Researcher: The target is a bacterial helix-turn-helix protein: MTYSPWTYWPIYANHNSTMRNDLCTIARFVLKKQRALLKISQEDLADRCQLDRTYISGFERGVRNISLNSLDKIIHGLGLTYEDFFNLCLQDFEENK

The starting minibinder is: DDDLDEDFEEAVDAIFSLPEKEFEELLEAVAKSVRSEKKKETAEAFLEYMREMRRKGKKEKFKETVKKVGPLAILFIFYLYLLYKRRKRNQ

Modelled complex:
């Protein structure tokens, strides 16, 4: 059996990851970096997203999972389009390879 | 508690249930949005696999394969789903 090119994507990702760990890790890196570039606090971001600061802190520390709905709120709270966020995630993988 | 595994199941179910026209428009929008030249061919191949599995009625096999392949494939599914949800809000 041969795999199409997209089945080699895991070669560029963390080998021991689960779906939750991999996506949260990618999202965490991208979104934390974007918050830092805007120079806003975790509390300010939480207010923008209508989430608790401890939710943002726990996500950024890697000690809690997030839902897609919460991810959507954070993307919007950082002023990103879905296209911006998606391409930032792709860019970060390329840079880390 | 919130769980991306449940979100993934919901996303695939919703996307695969779209009428053919909406499904193709969504996939085309994502394909056009990929700016990484290194990833463009791979992304298009993934979307073509998605079309094939939908056409063959193999949604559950598609889910299993994507979970094993890794995070970028899953990220594509969530991107598709976020766009889908935005379109429904704007209707």
């Amino acid at each position: 059996m041969t795999y199409s090119p997209w089945t080699y994507w895991p070669i560029y990702a963390n080998h021991n990851s689960t779906m939750r760990n991999d996506l949260c890790t990618i999202a965490r890196f991208v979104l934390k970096k974007q918050r830092a570039l805007l120079k806003i606090s975790q509390e300010d971001l939480a207010d923008r997203c209508q989430l608790d600061r401890t939710y943002i802190s726990g996500f950024e520390r890697g000690v809690r999972n997030i839902s897609l709905n919460s991810l959507d709120k954070i993307i919007h709270g950082l002023g990103l389009t879905y296209e911006d966020f998606f391409n930032l995630c792709l860019q970060d993988f390329e840079e880390n390879k | 508690d919130d769980d991306l595994d449940e979100d993934f199941e919901e996303a695939v179910d919703a996307i695969f249930s779209l009428p053919e026209k909406e499904f193709e428009e969504l996939l085309e929008a994502v394909a056009k949005s990929v700016r990484s030249e290194k990833k463009k061919e791979t992304a298009e191949a993934f979307l073509e696999y998605m079309r094939e599995m939908r056409r063959k009625g193999k949604k559950e096999k598609f889910k299993e394969t994507v979970k094993k392949v890794g995070p970028l494939a899953i990220l594509f599914i969530f991107y598709l789903y976020l766009l889908y949800k935005r379109r429904k809000r704007n209707q």

Modeller: All structures here are computed, so every effect on binding is a prediction, not a measurement.

Researcher: The first mutant changes the binder's valine 69 to tryptophan and leucine 82 to tyrosine. Val69, in helix 4, touches target Trp6, while Leu82, in helix 5, lies against target Leu68, Asp72 and Tyr82. What happens?

Modeller: It underperforms the starting design in silico. Trp69 still meets target Trp6, but the new tyrosine keeps only target Tyr82. Poorer packing at position 82 may be responsible, though either substitution could contribute.

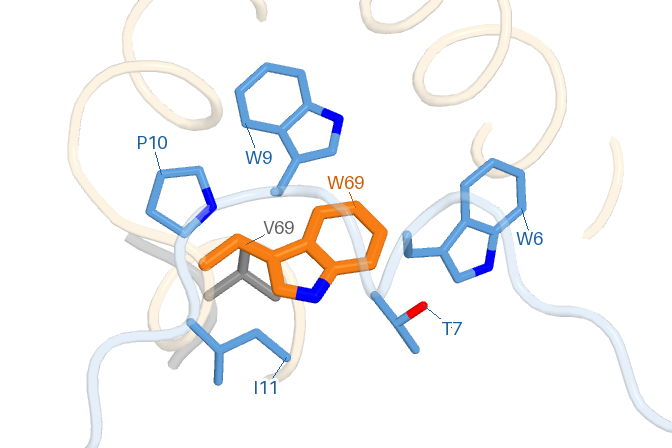
Valine 69 to tryptophan near target Trp6 and Trp9, with the old side chain gray, the new one orange and target residues blue. Dashes in these pictures mark polar contacts in a single prediction; the text counts only contacts that most of the models share.

Researcher: What about changing that same leucine 82 to lysine, on its own?

Modeller: That is expected to hurt, so the start remains the incumbent. Lys82 forms a salt bridge with target Asp72 and stays against target Tyr82, but loses target Leu68, as tyrosine does. Leucine's branched, nonpolar tip probably suits this patch better than a charge pair.

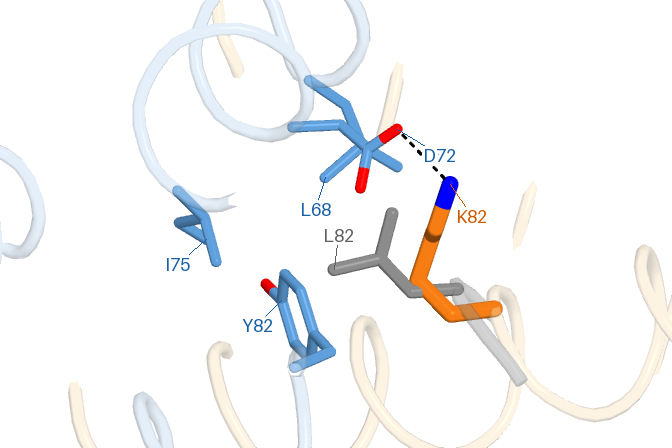
Leucine 82 to lysine beside target Leu68, Asp72 and Tyr82.

Researcher: Next are lysine 38 to glutamate in helix 3 and leucine 72 to histidine in helix 5. Lys38 touches target Glu94, and Leu72 sits among target Trp9, Leu90 and Phe93.

Modeller: Predicted binding is about the same, and neither is kept. Glu38 has no lasting contact, His72 retains only target Leu90, and binder Ser36 loses its hydrogen bond to target Glu94. The contacts do not explain why these losses are tolerated.

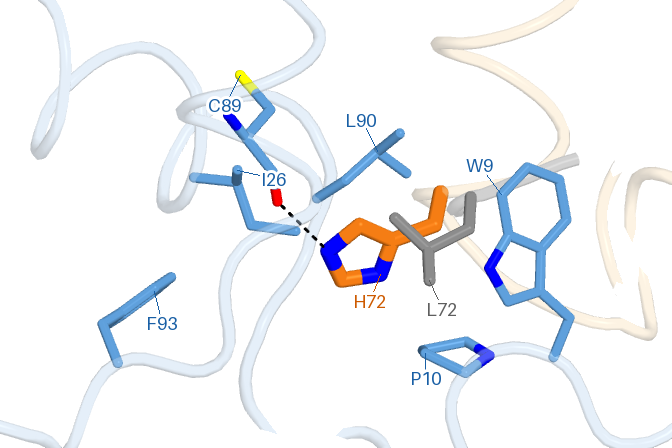
Leucine 72 to histidine among target Trp9, Leu90 and Phe93.

Researcher: And valine 69 to serine, replacing the side chain that rests on target Trp6?

Modeller: The modelled interface improves, making this the incumbent. Ser69 only grazes target Trp9. Elsewhere, binder Val34 gains contact with target Phe86 and binder Arg89 hydrogen-bonds to target Tyr82, although binder Leu72 leaves target Leu90. The benefit may come from the surrounding interface settling differently.

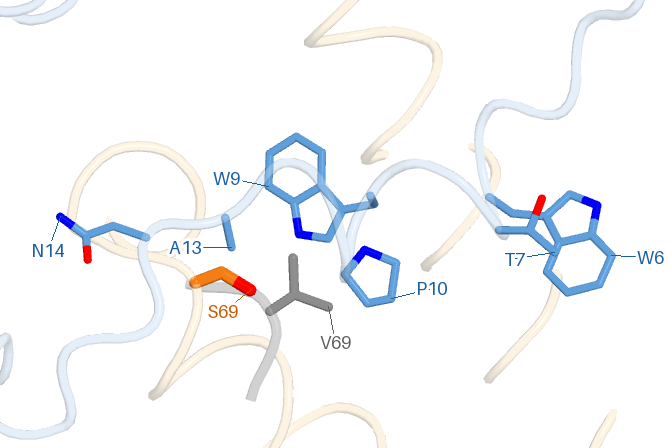
Valine 69 to serine near target Trp6, Trp9 and Pro10.

Researcher: From there, how do serine 69 to phenylalanine and isoleucine 74 to tyrosine fare? Ser69 skims target Trp9, and Ile74, in helix 5, meets target Leu23.

Modeller: They leave predicted binding essentially level, so the incumbent stays. Phe69 reaches target Trp6, and Tyr74 keeps target Leu23. A ring can apparently fit at position 69, at least in this pairing, so small size alone is unlikely to explain serine's advantage over valine.

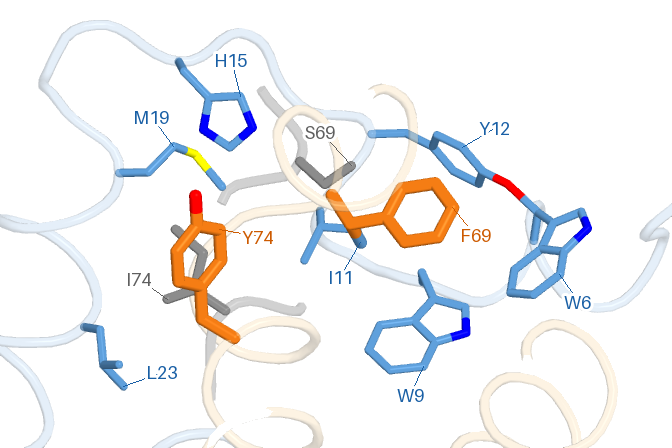
Serine 69 to phenylalanine and isoleucine 74 to tyrosine, with target Trp6, Trp9 and Leu23.

Researcher: Consider arginine 35 to leucine with glutamate 48 to aspartate. Arg35, in the loop after helix 2, makes a salt bridge to target Asp84 and lies against target Asn87, hydrogen-bonding to it through its own backbone. Glu48, in helix 3, has no stable partner on the target.

Modeller: The pair is predicted to diminish binding and is dropped. Leu35 merely brushes target Asn87, with both the salt bridge and the hydrogen bond gone. Since Asp48 also stays clear of the target, the loop is the likelier cause.

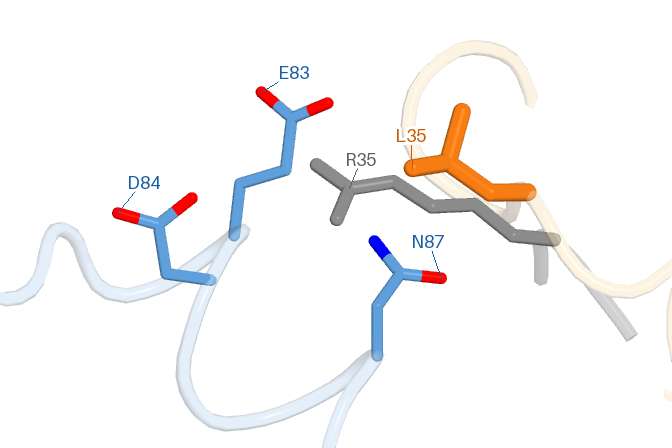
Arginine 35 to leucine beside target Glu83, Asp84 and Asn87.

Researcher: What of aspartate 5 to valine with leucine 72 to alanine? In the incumbent, Asp5 in helix 1 just reaches target Arg20, and Leu72 leans on target Phe93.

Modeller: This mutant underperforms by a wide margin in silico. Val5 finds target Met19, Ala72 contacts target Trp9 instead of Phe93, and binder Ser36 loses its bond to target Glu94. Alanine may leave a hollow that the larger histidine does not, but Val5 could share the blame.

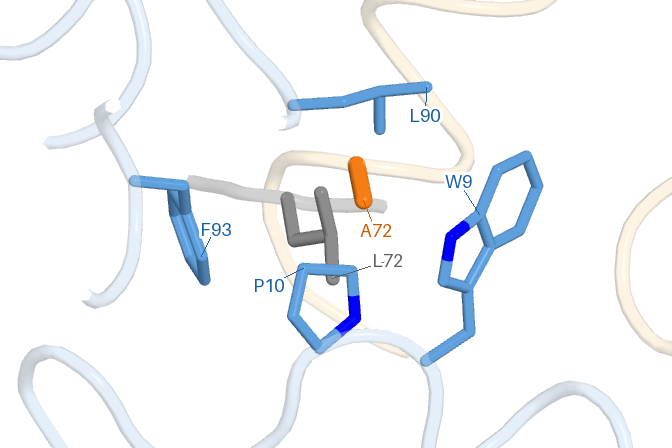
Leucine 72 to alanine among target Trp9, Leu90 and Phe93.

Researcher: Another mutant combines serine 36 to lysine with tyrosine 79 to leucine. Ser36 supplies that loop hydrogen bond to target Glu94, while Tyr79, in helix 5, spans target Tyr82, Glu83 and Phe86.

Modeller: The modelled interface deteriorates sharply. Lys36 holds no target residue, Leu79 keeps the two aromatic neighbours but loses target Glu83, and binder Val34 parts from target Phe86. Both the missing hydrogen bond and the loss of tyrosine's broad ring are plausible causes.

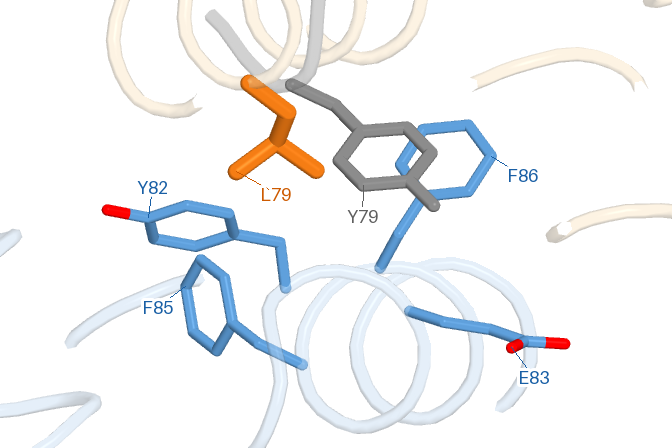
Tyrosine 79 to leucine against target Tyr82, Glu83 and Phe86.

Researcher: How about aspartate 5 to glutamate with serine 33 to tyrosine? Asp5 grazes target Arg20, and the backbone of Ser33, at the end of helix 2, hydrogen-bonds to target Asn87.

Modeller: Together they are expected to hurt. Glu5 makes no sustained contact. Tyr33 touches target Glu83 and bonds to Asn87, but binder Arg35 loses its bonds to target Asp84 and Asn87, and binder Val34 leaves target Phe86. The larger ring may gain its contacts at the neighbouring loop's expense.

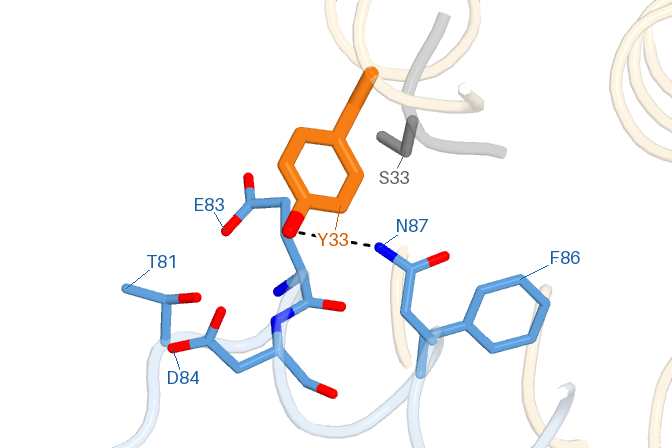
Serine 33 to tyrosine near target Glu83, Phe86 and Asn87.

Researcher: Now take valine 34 to histidine and lysine 85 to tyrosine. Val34, in the loop, rests on target Phe86, and Lys85, in helix 5, hydrogen-bonds to target Asn69.

Modeller: These are predicted to diminish binding greatly, so the incumbent still carries only Ser69. Neither new residue engages the target, the binder shifts position, and its Ser33 and Arg35 lose their backbone bonds to target Asn87. A larger, more polar side chain at 34 may unseat the loop, though the effect of Tyr85 cannot be separated out.

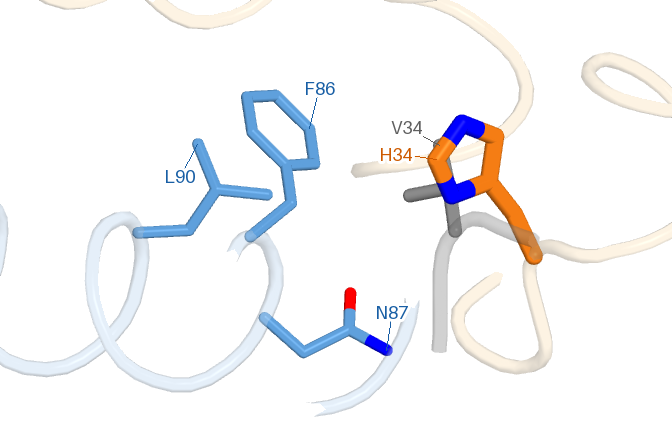
Valine 34 to histidine beside target Phe86, Asn87 and Leu90.

Researcher: What follows from aspartate 5 to threonine with lysine 39 to methionine? Asp5 has its glancing contact with target Arg20, and Lys39, in helix 3, lies along target Leu90 and Glu94.

Modeller: This mutant outperforms the incumbent in silico, and both substitutions carry forward. Thr5 has no regular contact, while Met39 keeps lysine's neighbours. An uncharged, flexible chain may sit more comfortably against target Leu90, but the contacts do not show which substitution matters.

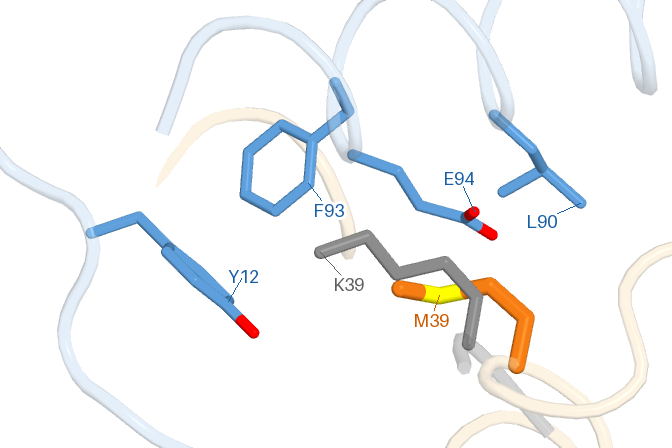
Lysine 39 to methionine near target Leu90, Phe93 and Glu94.

Researcher: Then come glutamate 52 to methionine and arginine 86 to glutamate. Glu52, in helix 3, has no settled contact. Arg86, in helix 5, touches target Tyr82 and forms a salt bridge with target Glu83.

Modeller: The pair is predicted to boost binding and joins the incumbent. Met52 reaches target Trp6. Glu86 stays against target Tyr82 without the salt bridge, and target Glu83 now pairs with binder Arg35 and touches binder Ser33. The gain could reflect new nonpolar packing, a better seated loop, or both.

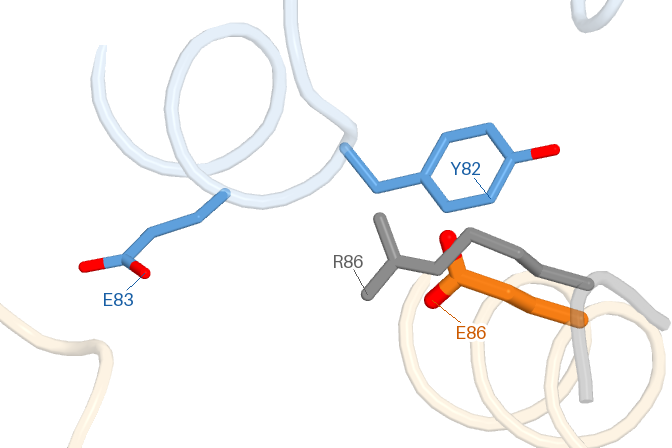
Arginine 86 to glutamate beside target Tyr82 and Glu83.

Researcher: What does alanine 45 to isoleucine do? Ala45, in helix 3, lies just within reach of target Pro5 and Trp9.

Modeller: It makes no appreciable difference in silico, so alanine stays. Ile45 makes fuller contact with both residues, which suggests that extra packing here adds little.

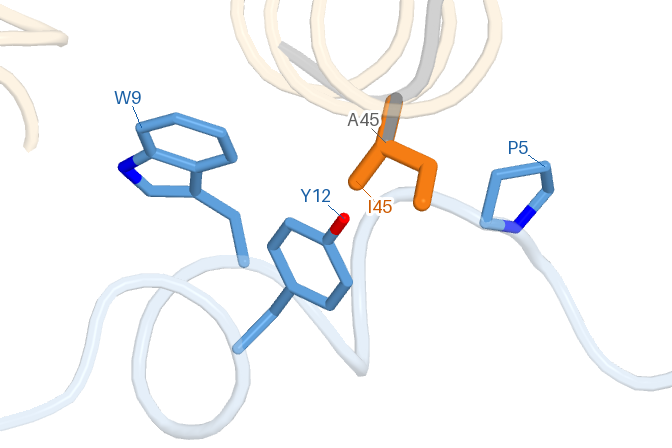
Alanine 45 to isoleucine near target Pro5, Trp9 and Tyr12.

Researcher: And arginine 35 to glutamine with alanine 73 to valine? Arg35 now bridges to target Glu83 and Asp84, besides its backbone bond to target Asn87. Ala73, in helix 5, touches target Trp9.

Modeller: Expected binding holds roughly steady, and the incumbent is retained. Gln35 gives up the salt bridges but preserves the backbone bond. Val73 meets target Trp6, while binder Met52 loses that ring and binder Tyr49 and Phe76 lose target Trp9. Set beside leucine at 35, this suggests that the backbone bond matters more than the charge.

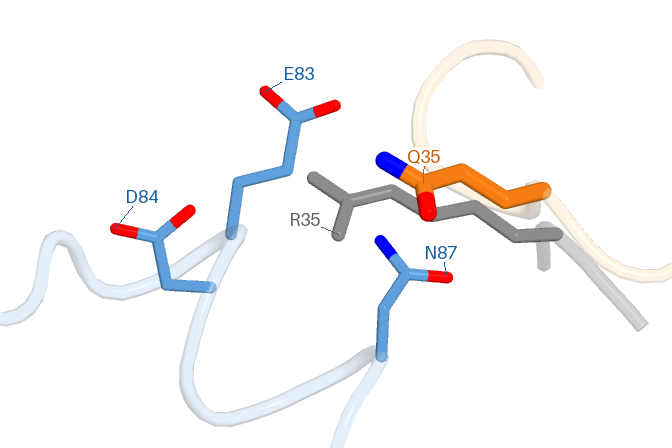
Arginine 35 to glutamine beside target Glu83, Asp84 and Asn87.

Researcher: Starting from those same contacts, what about arginine 35 to tryptophan alone?

Modeller: That is expected to hurt badly, and arginine stays. The binder shifts, Trp35 lies against target Phe86, and the salt bridges vanish along with the backbone bonds from binder positions 33 and 35 to target Asn87. As with leucine, a hydrophobic replacement seems unable to hold the loop against this polar patch.

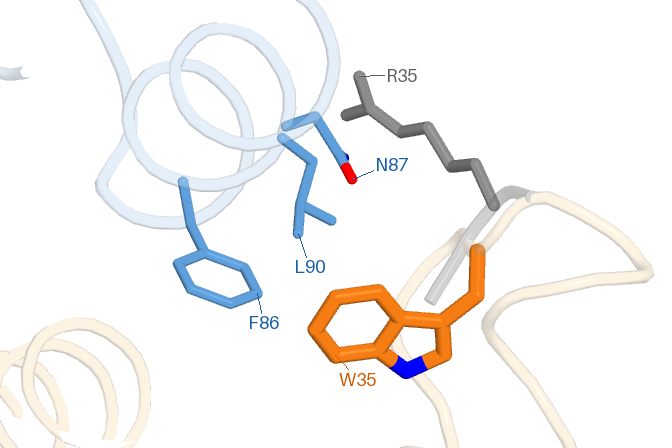
Arginine 35 to tryptophan, with the old binder overlaid on the new pose, near target Phe86, Asn87 and Leu90.

Researcher: How does methionine 52 to tyrosine compare, given that Met52 rests on target Trp6?

Modeller: It roughly matches the incumbent in silico and is not adopted. Tyr52 contacts the same tryptophan, so either side chain appears able to cover it.

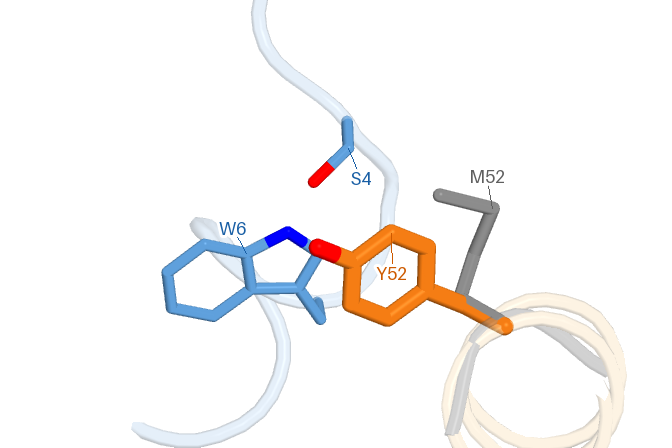
Methionine 52 to tyrosine near target Ser4 and Trp6.

Researcher: Which design is best overall?

Modeller: The one combining valine 69 to serine, aspartate 5 to threonine, lysine 39 to methionine, glutamate 52 to methionine and arginine 86 to glutamate. It far outperforms the start in silico, and its interface is predicted with confidence.

Its sequence is: DDDLTEDFEEAVDAIFSLPEKEFEELLEAVAKSVRSEKMKETAEAFLEYMRMMRRKGKKEKFKETVKKSGPLAILFIFYLYLLYKERKRNQ

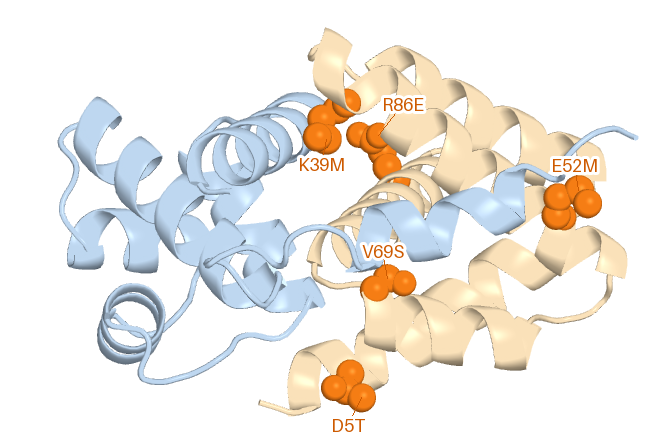
The final complex, with the target pale blue, the binder pale orange and side chains that differ from the start as orange spheres.

Researcher: So what does this target want from a binder?

Modeller: The predictions favor a largely nonpolar face on helix 5. Binder Pro71, Leu72, Leu75, Phe76 and Phe78 cover a surface including target Leu23, Phe86, Leu90 and Phe93, while binder Tyr79 and Leu82 meet target Tyr82. Leucine is preferred at 82, where lysine and tyrosine both lose target Leu68. Mutants that shrink position 72 to alanine or 79 to leucine fare much worse, though each carries a second substitution.

They also favor keeping binder residues 33 to 36 seated, with backbone hydrogen bonds to target Asn87. That points to serine at 33 and 36, valine at 34, and a long polar side chain, arginine or glutamine, at 35. Every mutant that puts a ring in this stretch underperforms in silico.

Around that core, the preferred design has methionines at 39 and 52 against target Leu90 and Trp6, along with Thr5, Ser69 and Glu86. Of these, only serine's predicted benefit is shown in isolation. Added contacts are not favored when they disturb the loop or the packing of helix 5.